Side-chain changes in a minibinder against an IS3 family transposase

A tryptophan on a helix of the target offers its broad indole ring to the binder, at a site that also includes two phenylalanines and a charged stretch near the N-terminus. The target is an IS3 family transposase from Streptomyces, possibly a single domain of it, and the binder is a helical miniprotein of 81 residues. All structures and all shifts in binding described here come from computation, not from experiment.

Target sequence: MTEKYEFIDGEAGNFPVQQMCTWAGVSTSGFYHWRSRPLSATAKHRAELRAVILQVFSDSHETYGYRRVHAALQRMNVQAGAELVRALTRQL

Starting binder: SRADLNLKAKFIRSVAKHISSDLADIVQYIVDNPDLSADRLISIAEELLDKLARLPDDMPEMKSIFKSALDPFIALARAQQ

Computed backbone of the complex, before any changes:
């Protein structure tokens, strides 16, 4: 089901969502519930993580690489994988 | 209508690209040839279902979408005769 919703979301600019749901045999209400819940939680988590990373950079006068940032986050009990930290640090 | 059939063929192509390049190429032929006869469209769609059934058992959700779209596609092609 999640794979179906991800596909439909990726094609929303190309085909009407209601028609795609009909063609794929999924409910339109199920799609919108899935999209609003997981995406909002993920986006909020990433924004919060980015803010924490920025604070760590500021405190270190921007001398830390992503591995040191990740280690600092672990000491603060912030849950984040090393590759996610690297990706967000690169954006800053 | 014929416009509805063409739009669905483009959707089926997008699904096929996530499953197999061979399926996507066959569906692309339908997209590129909007004047195909109903008999030809039905024959191609039946070939697609047969090829889908012969693929390795992976990507079951994407294969489910392909099948769900393709059965009504055959019905629409028959209605265009």

In the starting model, binder helix 1 lies against the target's Trp23, Phe7, Phe15 and Met20. Binder helix 4 meets the target's Met1, Glu3 and Lys4 at one end and its Trp23 and Ala24 further along. Every change is made in the binder, and each mutant is compared with the parent, the best design at that point.

1. Lys10Glu is predicted to bind about as well as the parent. Glutamate rests against the target's Phe15 as lysine did, and binder Ser14 gains a hydrogen bond to the target's Glu11. The indifference to charge reversal suggests that the ring meets mainly the hydrocarbon stem that both side chains share. Lys10 stays.

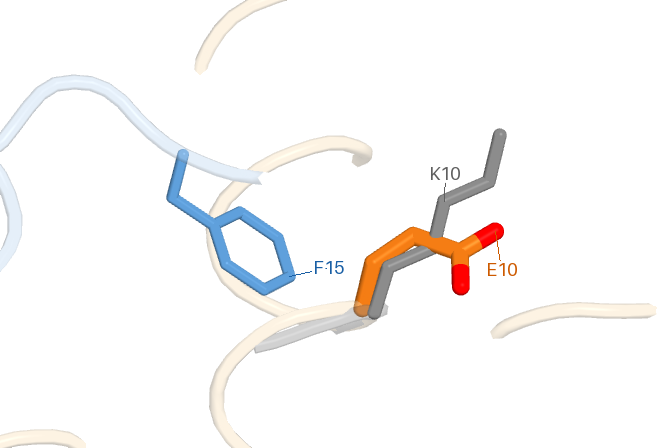
Lys10Glu beside the target's Phe15, with the old side chain in gray, the new one in orange and the target's residues in blue. Throughout, dashed lines are the polar contacts of just the one model drawn; some don't hold up in repeat predictions, and the text doesn't count them.

2. Lys10Arg leaves predicted binding essentially unchanged. Arginine keeps both the positive charge and the contact with the target's Phe15, and its flat guanidinium group brings no evident benefit. The parent is retained.

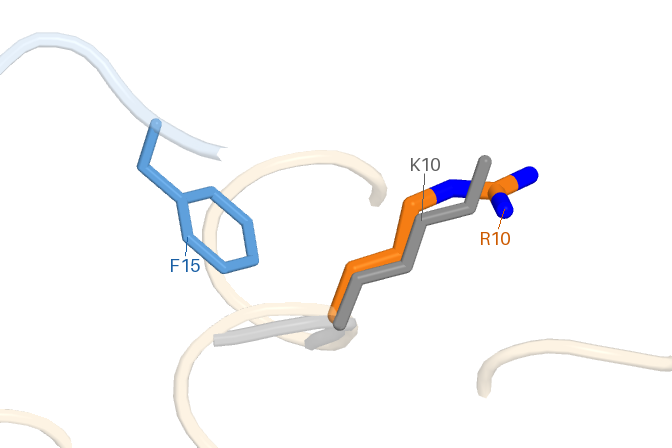
Lys10Arg next to the target's Phe15.

3. Ser14Phe is predicted to bind far worse. The parent's serine, on helix 1, only grazes the target's Phe7, Glu11 and Phe15, and the mutant cannot be placed reliably on the target. What looks like room for another aromatic ring is probably too tight for one, and Ser14 is kept.

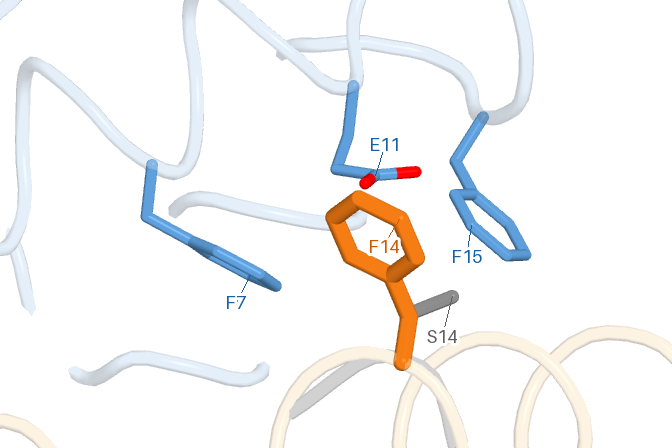
Ser14Phe overlaid on the parent's pose, with the target's Phe7, Glu11 and Phe15.

4. With Phe11Met + Met62Phe, the binder is predicted to bind far worse. In the parent, Phe11 sits among the target's Phe7, Phe15, Met20 and Trp23, while binder Met62 lies against the target's Glu3 and Phe7. The mutant has no dependable binding arrangement. Methionine may fill the central hydrophobic site poorly, or a rigid ring may not fit at position 62, but the two effects cannot be separated. Neither change is adopted.

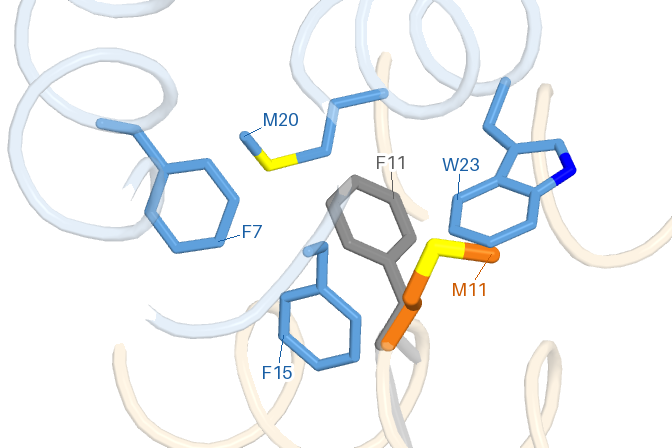
Phe11Met overlaid on the parent's pose, amid the target's Phe7, Phe15, Met20 and Trp23.

5. Met62Ser is predicted to bind worse, and its position on the target becomes uncertain. Methionine reaches from helix 4 to the target's Glu3 and Phe7. A short, polar serine presumably leaves that side of the aromatic ring uncovered, so Met62 remains.

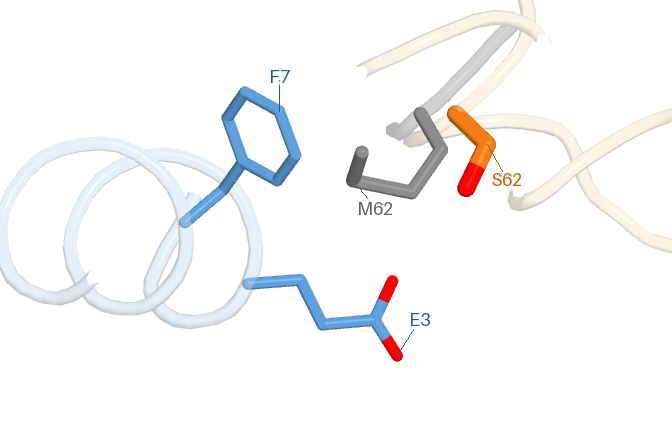
Met62Ser near the target's Glu3 and Phe7.

6. The double mutant Leu7Phe + Ile65Phe is predicted to bind worse. The parent's Leu7 touches the target's Phe15 and Trp23, and its Ile65 touches the target's Lys4 and Ala24. No trustworthy complex emerges with rings at both positions. Crowding is plausible, although this mutant does not show where, and it is set aside.

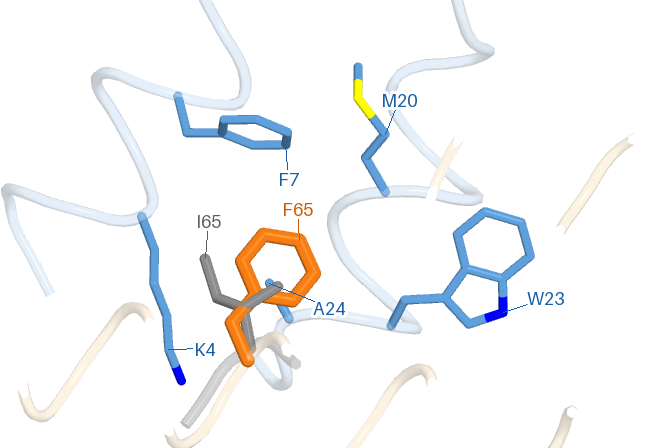
Ile65Phe with the target's Lys4, Phe7, Met20, Trp23 and Ala24.

7. Ser68Phe is predicted to bind better. The serine on helix 4 makes only glancing contact with the target's Trp23 and Ala24, whereas phenylalanine lies across both and extends to the target's Gly25. A backbone hydrogen bond between binder Ala69 and the target's Trp23 is lost, but the added nonpolar contact appears to outweigh it in this setting. This mutant becomes the parent.

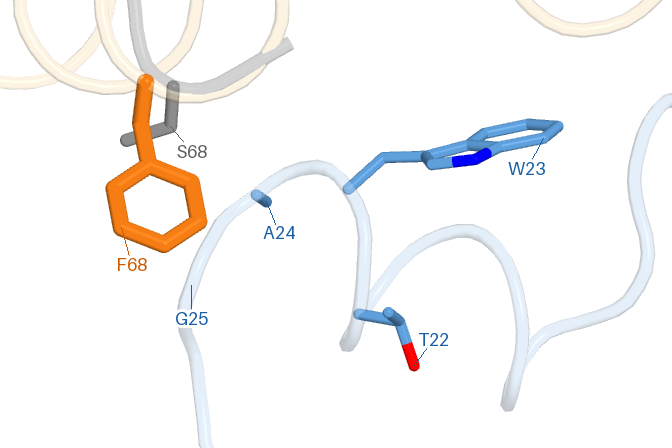
Ser68Phe beside the target's Thr22, Trp23, Ala24 and Gly25.

8. Pro72Asn makes no appreciable difference to predicted binding. Neither residue holds a lasting contact with the target from this point on helix 4. Elsewhere, binder Phe11 gains contact with the target's Ala24, and binder Glu61 loses its hydrogen bond to the backbone of the target's Met1. Pro72 is kept.

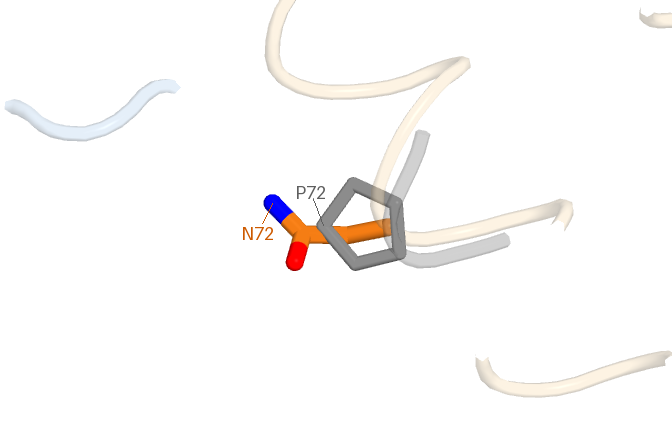
Pro72Asn, with no target residue near enough to be drawn.

9. For His18Arg, predicted binding is on a par with the parent's. Histidine and arginine both end in a flat group that can lie against an aromatic ring, and both contact the target's Phe7 from helix 1. The change is not taken up here.

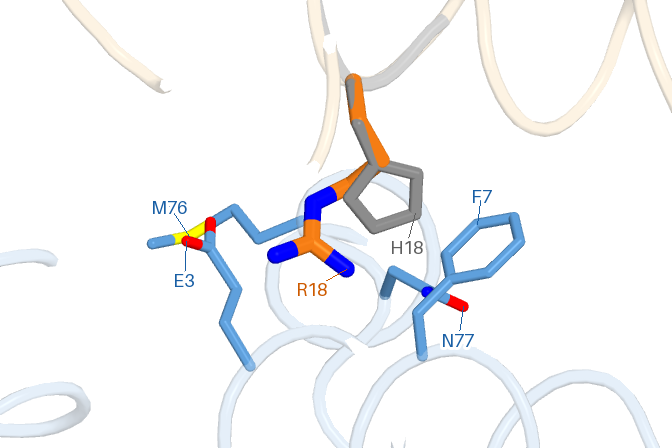
His18Arg with the parent overlaid on the mutant's pose, showing the target's Glu3, Phe7, Met76 and Asn77.

10. Leu7Phe, now on its own, is predicted to bind worse. The ring keeps leucine's contacts with the target's Phe15 and Trp23 and also reaches the target's Pro16, so the contacts do not explain the loss. Leucine may simply fit the space better, and it stays. This change could account for the result of mutant 6, which leaves the effect of Ile65Phe unresolved.

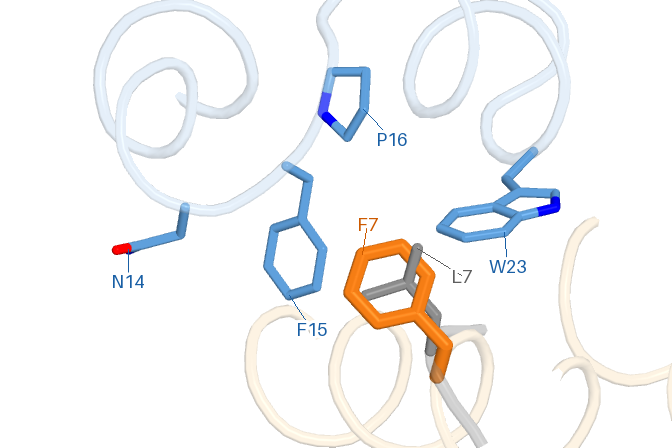
Leu7Phe among the target's Asn14, Phe15, Pro16 and Trp23.

11. Val15Trp is predicted to bind far worse. The parent's compact valine meets the target's Phe7, and with tryptophan there the model finds no convincing way to dock the binder. The indole probably cannot fit where helix 1 runs close to the target. Val15 is retained.

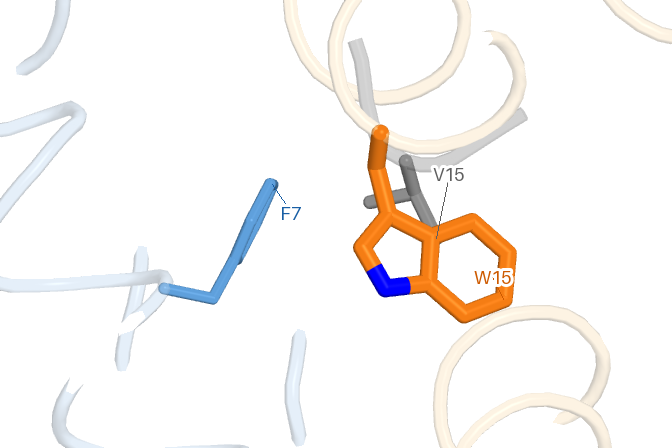
Val15Trp overlaid on the parent's pose, next to the target's Phe7.

12. The Lys8Trp mutant is predicted to bind worse. Like lysine, the new tryptophan on helix 1 contacts the target's Trp23. Binder Ala69 and Pro72 now touch that residue too, while binder Phe68 loses contact with it. The bulky ring appears to rearrange the packing there without improving the fit, and the parent stands.

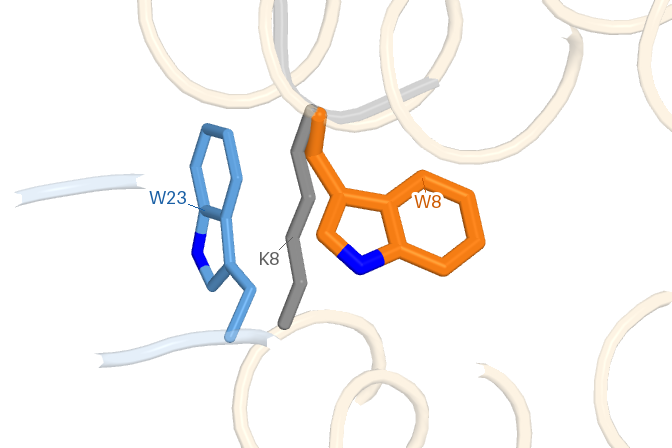
Lys8Trp against the target's Trp23.

13. Lys8Leu is predicted to bind better. Leucine maintains the contact with the target's Trp23, and binder Ala69 regains its backbone hydrogen bond to that residue. Binder Phe68 again loses contact with the target's Trp23, so that loss alone is unlikely to explain mutant 12. A medium-sized, uncharged side chain seems to suit the indole better than a charged or very bulky one. Leu8 is carried forward.

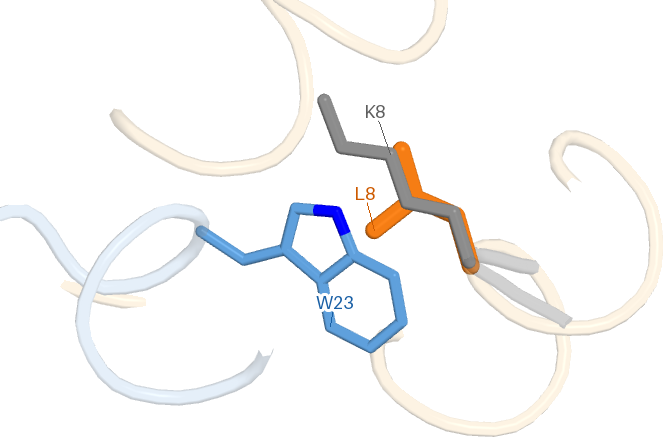
Lys8Leu against the target's Trp23.

14. Together, His18Arg + Phe68Ser are predicted to bind better. Arg18 takes over histidine's contact with the target's Phe7. The parent's Phe68 touches the target's Ala24 and Gly25; the restored serine keeps the Ala24 contact and forms a hydrogen bond to the backbone of the target's Trp23, which binder Pro72 now also touches. One reading is that the ring at position 68 is less useful once Leu8 is present. However, His18Arg was neutral only in an earlier parent, and neither change is tested alone in this one, so the gain belongs to the pair. Both enter the parent.

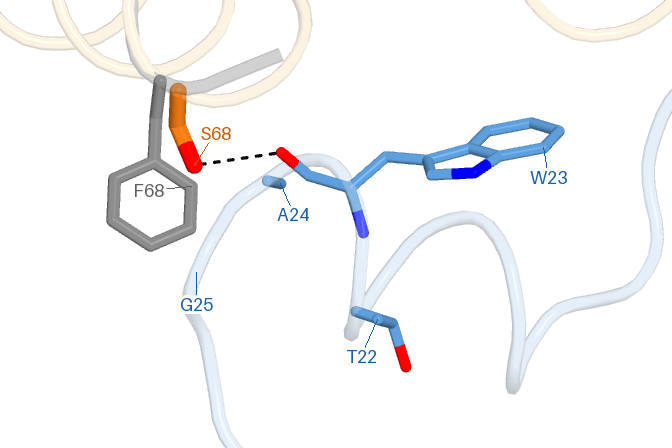
Phe68Ser beside the target's Thr22, Trp23, Ala24 and Gly25.

15. Leu8Asp is predicted to bind far worse. Aspartate still touches the target's Trp23, but neighboring interactions on helix 4 fall away. Binder Ser68 parts from the target's Ala24, and the target's Trp23 loses both its backbone hydrogen bond with binder Ala69 and its contact with binder Pro72. A short carboxylate is costly to shield from water and offers the indole little nonpolar surface, which likely unsettles the whole patch. Leu8 stays.

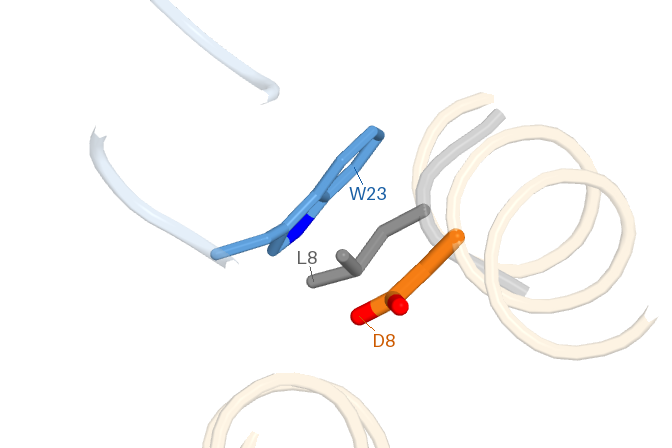
Leu8Asp against the target's Trp23.

16. Glu61Ser has little or no effect on predicted binding. Glutamate touches the target's Met1, Glu3 and Lys4 and forms hydrogen bonds to their backbone, but it also sits close to the like charge of the target's Glu3. Serine keeps only the contacts with the target's Glu3 and Lys4. Relief of the repulsion may offset the lost bonds, or those bonds may be worth little at an exposed chain end. Glu61 remains.

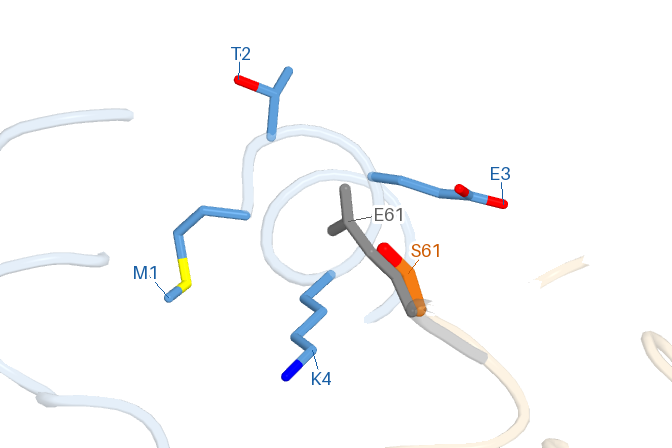
Glu61Ser near the target's Met1, Thr2, Glu3 and Lys4.

17. Combining Leu8Ile + Phe11Gln gives a mutant predicted to bind far worse, with no reliable placement on the target. The parent's Leu8 contacts the target's Trp23, as does its Phe11, which also meets the target's Phe7, Phe15 and Met20. A polar amide in that hydrophobic cluster is a plausible cause, but isoleucine branches closer to the backbone than leucine and may also fit poorly. The changes are not separated, and neither is kept.

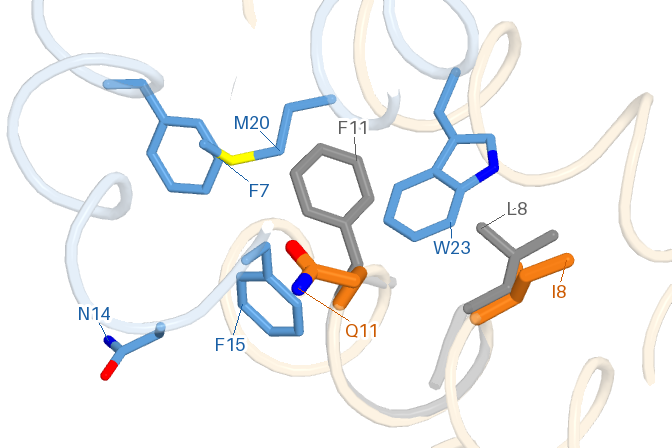
Leu8Ile + Phe11Gln overlaid on the parent's pose, with the target's Phe7, Asn14, Phe15, Met20 and Trp23.

18. Ala24Glu is predicted to bind much as the parent does. This binder position is on helix 2, where neither alanine nor glutamate makes persistent contact with the target, so the added charge has no evident partner. The parent is unchanged.

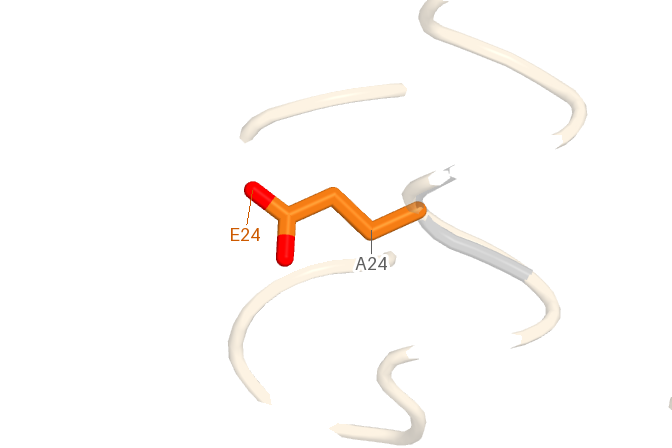
Ala24Glu with the parent overlaid on the mutant's pose and no target residue close enough to appear.

The best design overall is mutant 14, which is predicted to bind far better than the starting binder and has a confidently modelled interface. Because position 68 returns to serine, it differs from the start only by Lys8Leu + His18Arg.

Final binder: SRADLNLLAKFIRSVAKRISSDLADIVQYIVDNPDLSADRLISIAEELLDKLARLPDDMPEMKSIFKSALDPFIALARAQQ

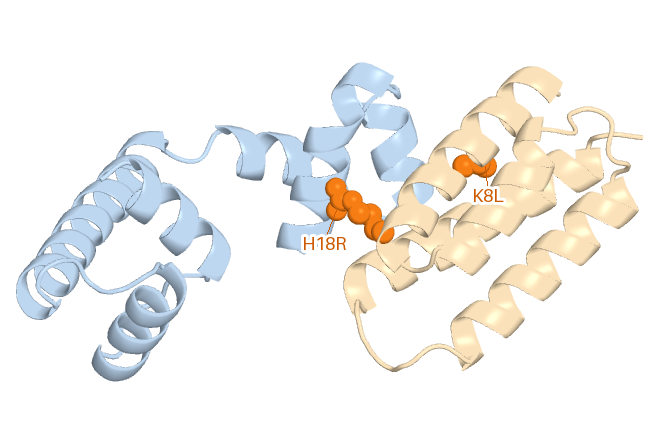
The final complex, with the target in pale blue, the binder in pale orange and the side chains that differ from the start as orange spheres.

The predictions favor a close hydrophobic fit around the target's Trp23, Phe7 and Phe15. On binder helix 1, that means leucine at position 7 rather than phenylalanine, and leucine at position 8 rather than lysine, tryptophan or especially aspartate. Binder Phe11 occupies the center of the site, and both mutants that replace it fare badly, although each carries a second change. Binder positions 14 and 15 favor their small serine and valine, and large rings there are to be avoided.

On binder helix 4, the predictions prefer methionine to serine at position 62, beside the target's Phe7. The favored model also has binder Ile65 against the target's Lys4 and Ala24, binder Ser64 hydrogen bonded to that lysine, and binder Ser68 and Ala69 hydrogen bonded to the backbone of the target's Trp23. The choice at position 68 appears to depend on the rest of the binder: phenylalanine is favored alongside Lys8 and His18, while the best design combines serine with Leu8 and Arg18. Binder positions 10, 24 and 61 tolerate the changes of charge tried, and predicted binding seems to rest mainly on side chains of the right size around the target's aromatic rings.